Minibinder edits against fowlpox virus uracil-DNA glycosylase

The target is uracil-DNA glycosylase from fowlpox virus, a member of the enzyme family that removes uracil from DNA. Its binding site comprises a strand open to backbone pairing, with neighboring loops and helices that present hydrophobic and charged side chains.

Target sequence: MKTLKLNNWPYPIEYHEDWENIINHISDVIEETGPWLLEENTSPSHENIFKQLKQSLKDKRVCIVGIDPYPTDATGVPFESPDFSKKTIKAIAENISRRYNVRLFKNYNFLFVEGVLAWNYYLSCREGETKSHKIFWERLADVFINHIAAYVSVFYFLGKSDFSNFRSILNSPTTVVVGYHPAARNRQFDTDETFEIVNTLLELKNEPRINWVQGFEI

Starting 89-residue minibinder: HIVTIDIYIDADNNVLAIDVDDPNVGVKAFPVGDDYLIIFIAFNGAALSDDPDELIDDDDVGVVIVIPIDDNFEPVPGRRRIRLRFRFR

The two are predicted to dock like this:
């Protein structure tokens, strides 16, 4: 674990060594834009915005990508809801529960799933306002994704809206899968098959399946 | 049950045929440049357009896959094939 200290951002940023090749680019952008983020109440809180950089990459084969953090109470860990109150992670847990026959659980967290990196495309939002920080993160979002692409075999994007934005990321040799968003209308996510499709794509590459049930907290 | 999707391409990566062993599963596929195939899948029996621009916004398309044309495609006589096998409950 390494530490990045900046002049214009008051919180030391801890990062795993697997991010080293892009850390100077990250530093330059945060020094320029960080003061603007400090003027807002954000989700996650300012000190947690870069918590995603603490994750290792060499052990990952799938990156599951959400657009931005929960508009309130985001922890800095993508999809995490400690009190299990957020609709997105509930829908994810219920889909996996139904597919793999898990009857009892208290929560779900991708941190417990071996081989999976959970990632928010935009690292923050203004509290209460989804997608409000697109302009701050657009300079880094593709940098993060292209760096992750060197490690993972499959990107799993939640939601088909803005597919043209995801298309610009296809300069890597990885496979991209886009499925329904957990909040998709008409309960389309209830029967979504994409978690199993990710495993089919891994098997095509002779890689181990993801054990999605590892994310359950009993 | 297992759903098998076979996609066949020629030497220029044109899609020649798509075989699906489940009538409720619709599949369309198109080349993207020289290096990728884009695959649109519907699991609800919906008929899919032949126009990829219509498929991008089609709510009946449950999954879009963009996959490199590489060792995932195996040679068969006169063409190449990718075989996707989905294990559904």
């Amino acid at each position: 674990m390494k530490t990045l200290k900046l002049n214009n951002w008051p919180y030391p940023i801890e990062y795993h060594e697997d991010w080293e090749n892009i850390i100077n680019h990250i530093s330059d952008v945060i020094e320029e834009t960080g003061p603007w983020l400090l003027e807002e109440n954000t989700s996650p809180s300012h000190e947690n915005i870069f918590k995603q950089l603490k994750q290792s990459l060499k052990d990952k084969r799938v990156c599951i990508v959400g657009i931005d953090p929960y508009p309130t109470d985001a922890t800095g860990v993508p999809f995490e809801s400690p009190d299990f109150s957020k609709k997105t992670i509930k829908a994810i847990a219920e889909n996996i529960s139904r597919r793999y026959n898990v009857r009892l659980f208290k929560n779900y967290n991708f941190l417990f799933v071996e081989g999976v990196l959970a990632w928010n495309y935009y690292l923050s939002c203004r509290e209460g306002e989804t997608k409000s920080h697109k302009i701050f993160w657009e300079r880094l979002a593709d940098v993060f994704i292209n760096h992750i692409a060197a490690y993972v075999s499959v990107f799993y994007f939640l939601g088909k809206s803005d597919f043209s934005n995801f298309r610009s990321i296809l300069n890597s040799p990885t496979t991209v899968v886009v499925g329904y968003h957990p909040a998709a209308r008409n309960r389309q996510f209830d029967t979504d098959e994409t978690f199993e499709i990710v495993n089919t794509l891994l098997e095509l590459k002779n890689e181990p399946r993801i054990n999605w049930v590892q994310g359950f907290e009993i | 049950h297992i759903v098998t999707i076979d996609i066949y391409i020629d030497a220029d990566n044109n899609v020649l045929a798509i075989d699906v062993d489940d009538p409720n599963v619709g599949v369309k596929a198109f080349p993207v440049g020289d290096d990728y195939l884009i695959i649109f899948i519907a699991f609800n029996g919906a008929a899919l357009s032949d126009d990829p621009d219509e498929l991008i916004d089609d709510d009946d398309v449950g999954v879009v896959i963009v996959i490199p044309i590489d060792d995932n495609f195996e040679p068969v006589p006169g063409r190449r094939r990718i075989r996707l096998r989905f294990r559904f409950r």

All structures and outcomes here are computed rather than measured, so real binding may differ. Edited residues belong to the binder, and the partners they touch belong to the target. Each candidate is built on and compared with the current lead, initially the starting design, and its edits carry forward only if it takes that place.

1. What follows from I67R+I82R+R87E? Binder I67 rests on target T175, I82 rests on L204, and R87 forms a salt bridge with E203 near R209. Result: The edits are predicted to destabilize the complex greatly, leaving no reliable pose. Putting charges at two packing positions may be responsible, but no edit is isolated.

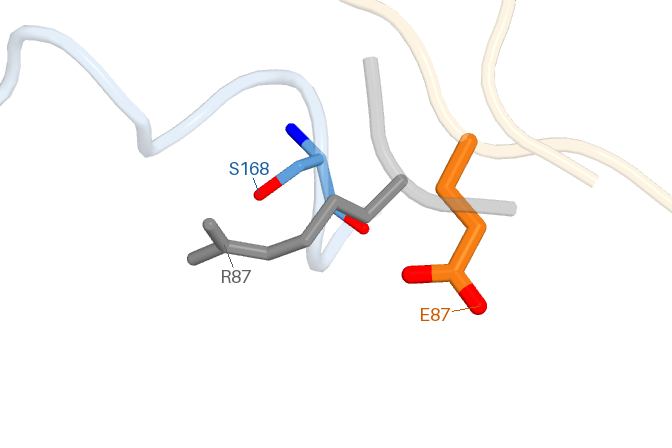
R87E near target S168, with the old binder overlaid on the new pose (old side chain gray, new orange, target residues blue). The close-ups each come from a single predicted structure, whose polar contacts are dashed; the text follows the consensus of the predictions, so the two can differ.

2. How does V64W+I67N fare, given that V64 touches target K160 and pairs backbones with V178, while I67 touches T175? Result: A far weaker binder is expected. Its placement is uncertain, though tryptophan may be too bulky for the paired strands, or asparagine too polar.

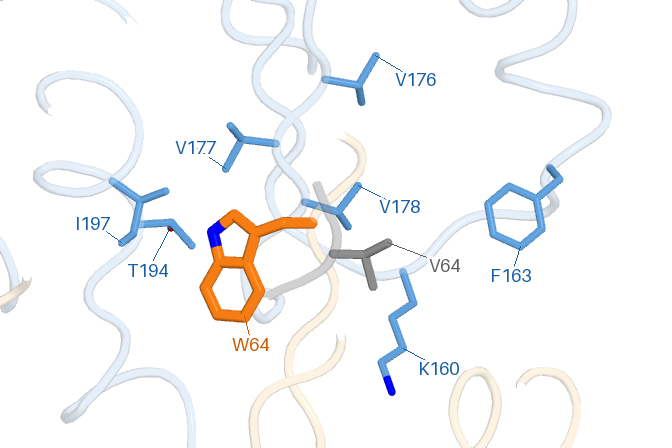
V64W with target K160, F163, V176, V178 and I197.

3. Binder I18 has no steady contact, D60 grazes target Y180, and V63 lies against I197. What does I18V+D60G+V63A do? Result: It is predicted to be slightly beneficial and becomes the current lead. V18 and G60 add no contacts, and A63 only brushes the target, but binder V64, I65 and V66 gain packing on V178, I197 and V176 as some other contacts lapse. Alanine may let the strand settle differently.

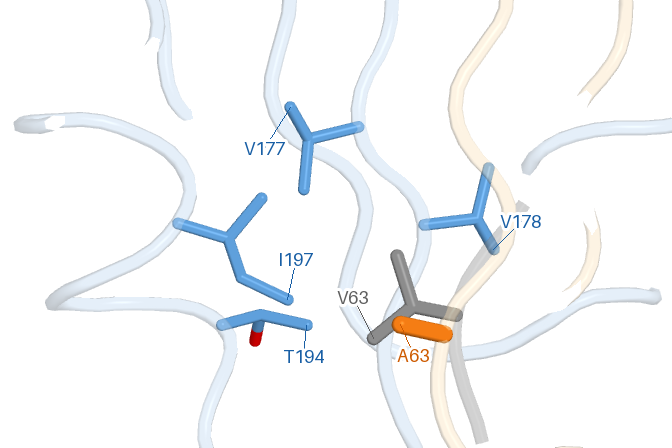
V63A with target V177, V178, T194 and I197.

4. What is the effect of V64I+F86I, where V64 contacts target K160 and V178, and F86 contacts I197 and T200? Result: The pair is predicted to stabilize the complex slightly and is carried forward. I64 keeps its contacts and backbone pairing, I86 retains only I197, and binder F43 regains I197. Isoleucine may fit better at either position.

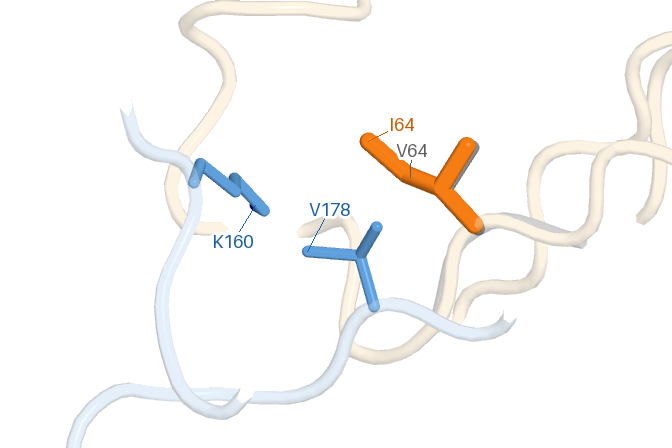
V64I with target K160 and V178.

5. Binder D59 bonds through its backbone to target Y180 and Q188 and forms a salt bridge with R185, while F88 skims R99 and E193. How does D59P+F88L compare? Result: A slightly stronger binder is expected, and both edits stay. P59 loses the salt bridge but keeps the backbone bonds, and L88 settles against E193. Proline may steady the loop, though leucine could also explain the gain.

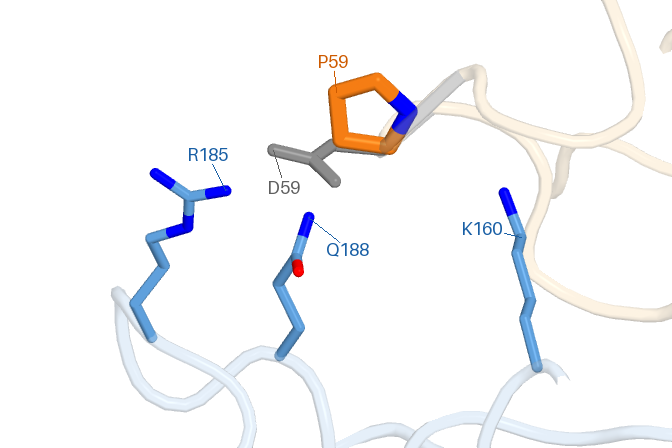
D59P with target K160, R185 and Q188.

6. What happens with I56L+A63S, when I56 rests on target F163 and A63 lightly touches V178, T194 and I197? Result: The pair is predicted to be neutral, so the current lead stands. S63 hydrogen bonds to T194, while L56 merely grazes K160. Lost packing, here and along the binder strand, may offset the new bond.

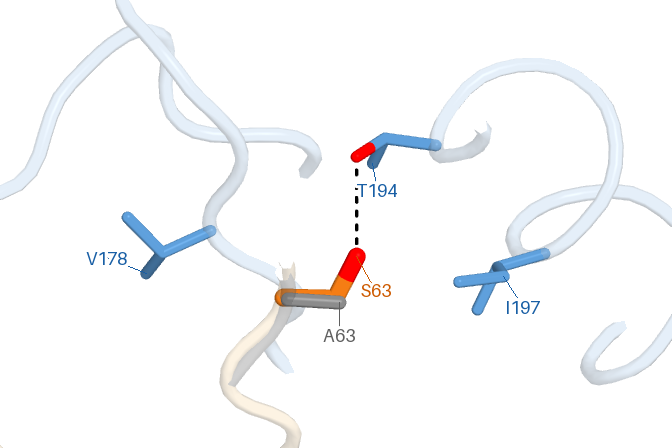
A63S with target V178, T194 and I197.

7. Binder V32 lacks a steady partner, G62 skims the surface around target Y180, and R89 brushes R98, R99 and E193. What does V32M+G62S+R89D bring? Result: Predicted binding is about the same. M32 grazes R167 and L170, S62 meets Y180, and D89 meets R99. Losses elsewhere, including binder R87's salt bridge to E203, may balance these gains.

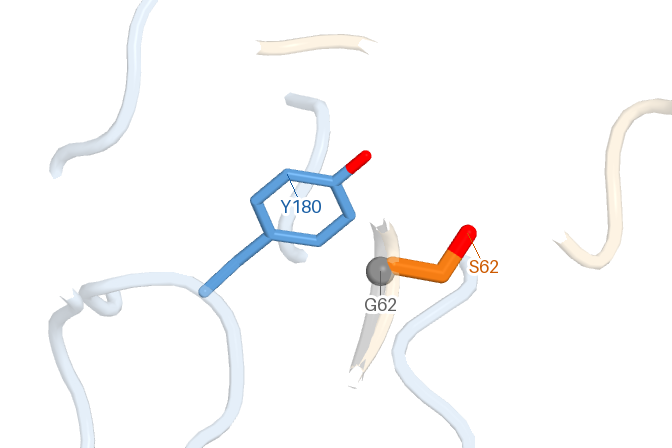
G62S with target Y180.

8. How does P59M+I65W+L88K fare? P59 makes backbone bonds to target Y180 and Q188, I65 sits on I197 and L201, and L88 touches E193. Result: The combination is predicted to be severely deleterious, and no dependable pose emerges. Tryptophan may overcrowd the target helix, although the other edits could contribute.

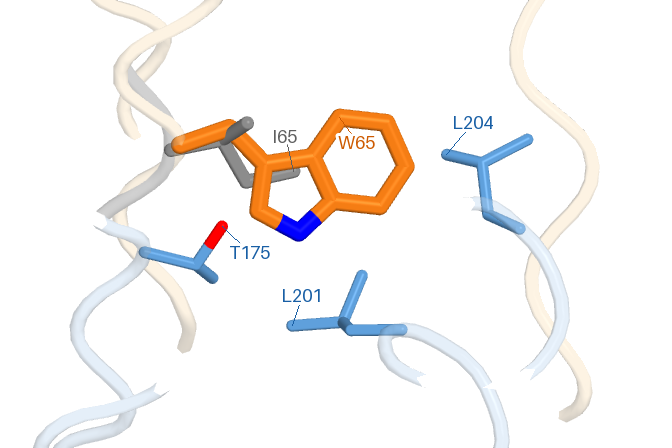
I65W with target T175, L201 and L204, the old binder overlaid on the new pose.

9. Binder G62 lightly touches target Y180 and nearby residues, and R83 grazes L204. What follows from G62M+R83M? Result: This candidate is expected to be a weaker binder. M62 presses against Y180, D192 and E193, M83 still grazes L204, and binder P68 and N72 lose contact with T174 and L204, respectively. A long side chain at 62 may shift the binder more than serine does.

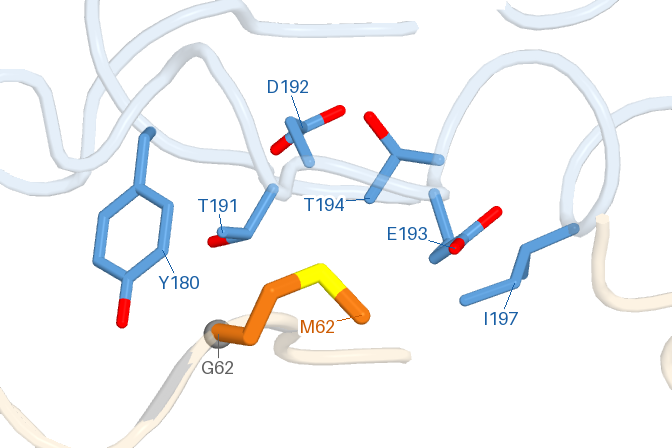
G62M with target Y180, D192, E193 and T194.

10. What does P68F+N72R do, given that P68 lies across target P173, T174 and T175, and N72 touches L204? Result: It is predicted to destabilize the complex slightly. F68 retains only P173, and R72 lies against the similarly charged K205. Either poorer fit or repulsion could explain the decline.

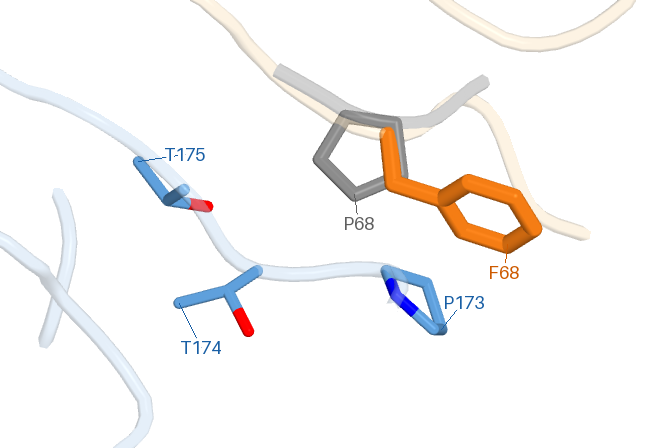
P68F with target P173, T174 and T175.

11. Binder Y36 rests on target L170 and hydrogen bonds to the backbones of L170 and S172, while N72 touches L204. How does Y36M+N72Y compare? Result: It is expected to be a stronger binder and becomes the current lead. M36 moves to P173. Y72 hydrogen bonds to T175 and contacts L201, L204 and K205, and binder D71 gains a salt bridge with K205. Tyrosine's ring and hydroxyl plausibly suit this partly polar patch, though neither edit is tested alone.

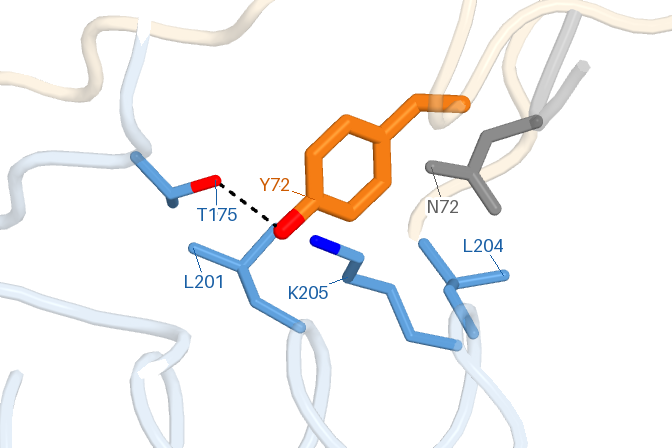
N72Y with target T175, L201, L204 and K205.

12. What is the effect of M36F+R83D, where M36 contacts target P173 and R83 skims L204? Result: The edits are predicted to be neutral. Both new residues keep the same partners, suggesting that P173 accepts either hydrophobic side chain and that charge at 83 matters little.

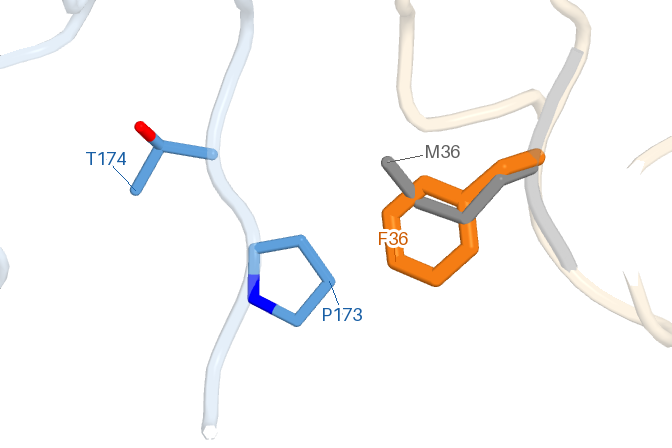
M36F with target P173 and T174.

13. Binder A63 brushes target V178, T194 and I197, and I82 rests on L204. What does A63V+I82L bring? Result: Predicted stability hardly changes. V63 fits against T194 and I197, while L82 loosens from L204. These effects may cancel, or alanine and valine may serve about equally.

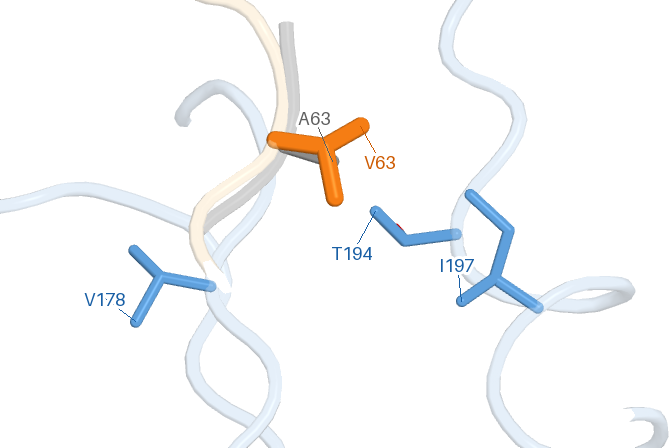
A63V with target V178, T194 and I197.

14. How does I56L+I82L fare, with I56 now grazing target K160, S164 and R167, and I82 against L204? Result: An equally strong binder is expected, roughly speaking. L56 skims K160 and F163, and L82 only brushes L204, so the branching of these side chains seems unimportant.

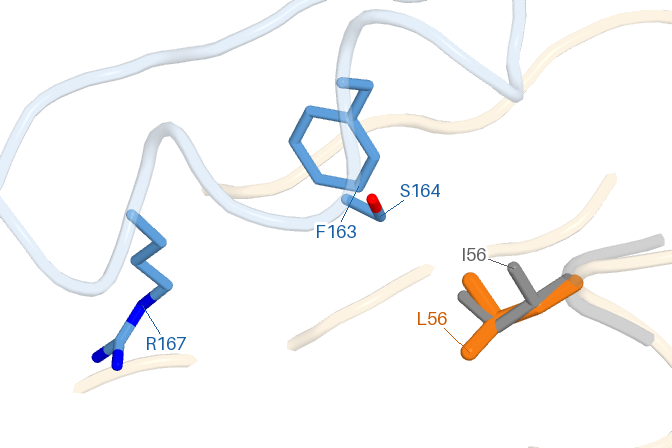
I56L with target F163, S164 and R167.

15. What follows from I56L+R89Q? I56 has the same light contacts, while R89 lies against target R98 and R99 and bonds to R98's backbone. Result: The change is predicted to be neutral. L56 grazes K160, and Q89 keeps R99 and makes a backbone bond to E193, perhaps replacing the lost bond.

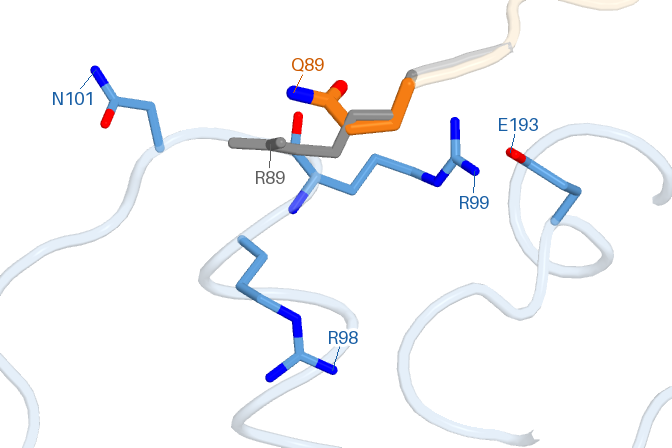
R89Q with target R98, R99, N101 and E193.

16. Binder V66 contacts target F163 and V176, pairing backbones with the latter, and I67 skims T175 and L201. What does V66M+I67M do? Result: The complex is predicted to be about as stable. M66 trades packing on V176 for R167, and M67 remains marginal. The preserved backbone pairing may explain this tolerance.

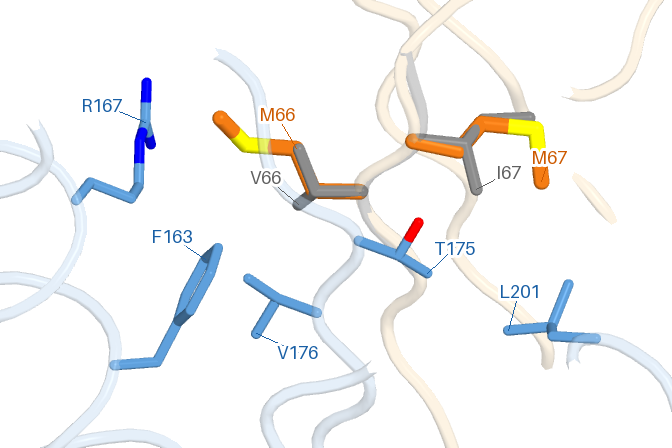
V66M+I67M with target F163, R167, T175, V176 and L201.

17. How does G60D+V66F compare, given that G60 grazes target Y180 and V66 contacts F163 and V176? Result: No real change in binding is expected, and the current lead stands. D60 still grazes Y180, while F66 keeps the pairing and adds R167. There seems to be room for a ring here, with little reward for filling it.

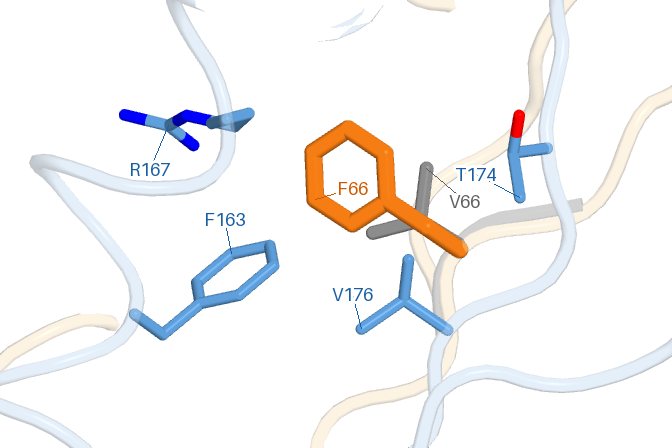
V66F with target F163, R167, T174 and V176.

The best design is candidate 11, which carries I18V+Y36M+D59P+D60G+V63A+V64I+N72Y+F86I+F88L and is expected to be a far stronger binder than the start.

Final sequence: HIVTIDIYIDADNNVLAVDVDDPNVGVKAFPVGDDMLIIFIAFNGAALSDDPDELIDDPGVGAIIVIPIDDYFEPVPGRRRIRLRIRLR

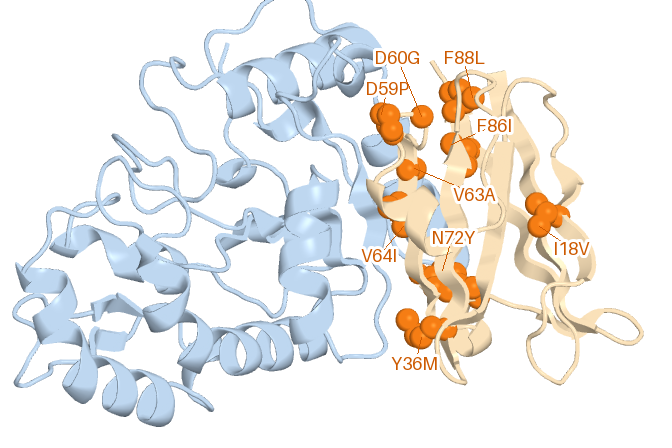
The final complex, with the target pale blue, the binder pale orange and side chains that differ from the start as orange spheres.

The predictions favor a binder strand whose positions 64 and 66 pair backbones with target V178 and V176. Medium aliphatic side chains suit binder 64 and 65, the latter covering target I197 and L201, while 66 also accepts methionine or phenylalanine. Small residues suit binder 62 and 63. The preceding loop, with proline at 59, bonds through its backbone to target K160, Y180 and Q188.

Beyond the strand pairing, the favored design places proline at 68 and a hydrophobic residue at 36 against target P173, tyrosine at 72 between target T175 and the helix bearing L204, and aspartate at 71 beside target K205. Binder F43, I82, I86 and L88 add packing along that helix, while positions 56, 60, 83 and 89 appear tolerant.

The predictions argue against tryptophan at binder 64 or 65, methionine at 62, phenylalanine at 68, arginine at 72 or 82, and polar or charged residues at 67. Each of these cautions is an inference from edits made in combination.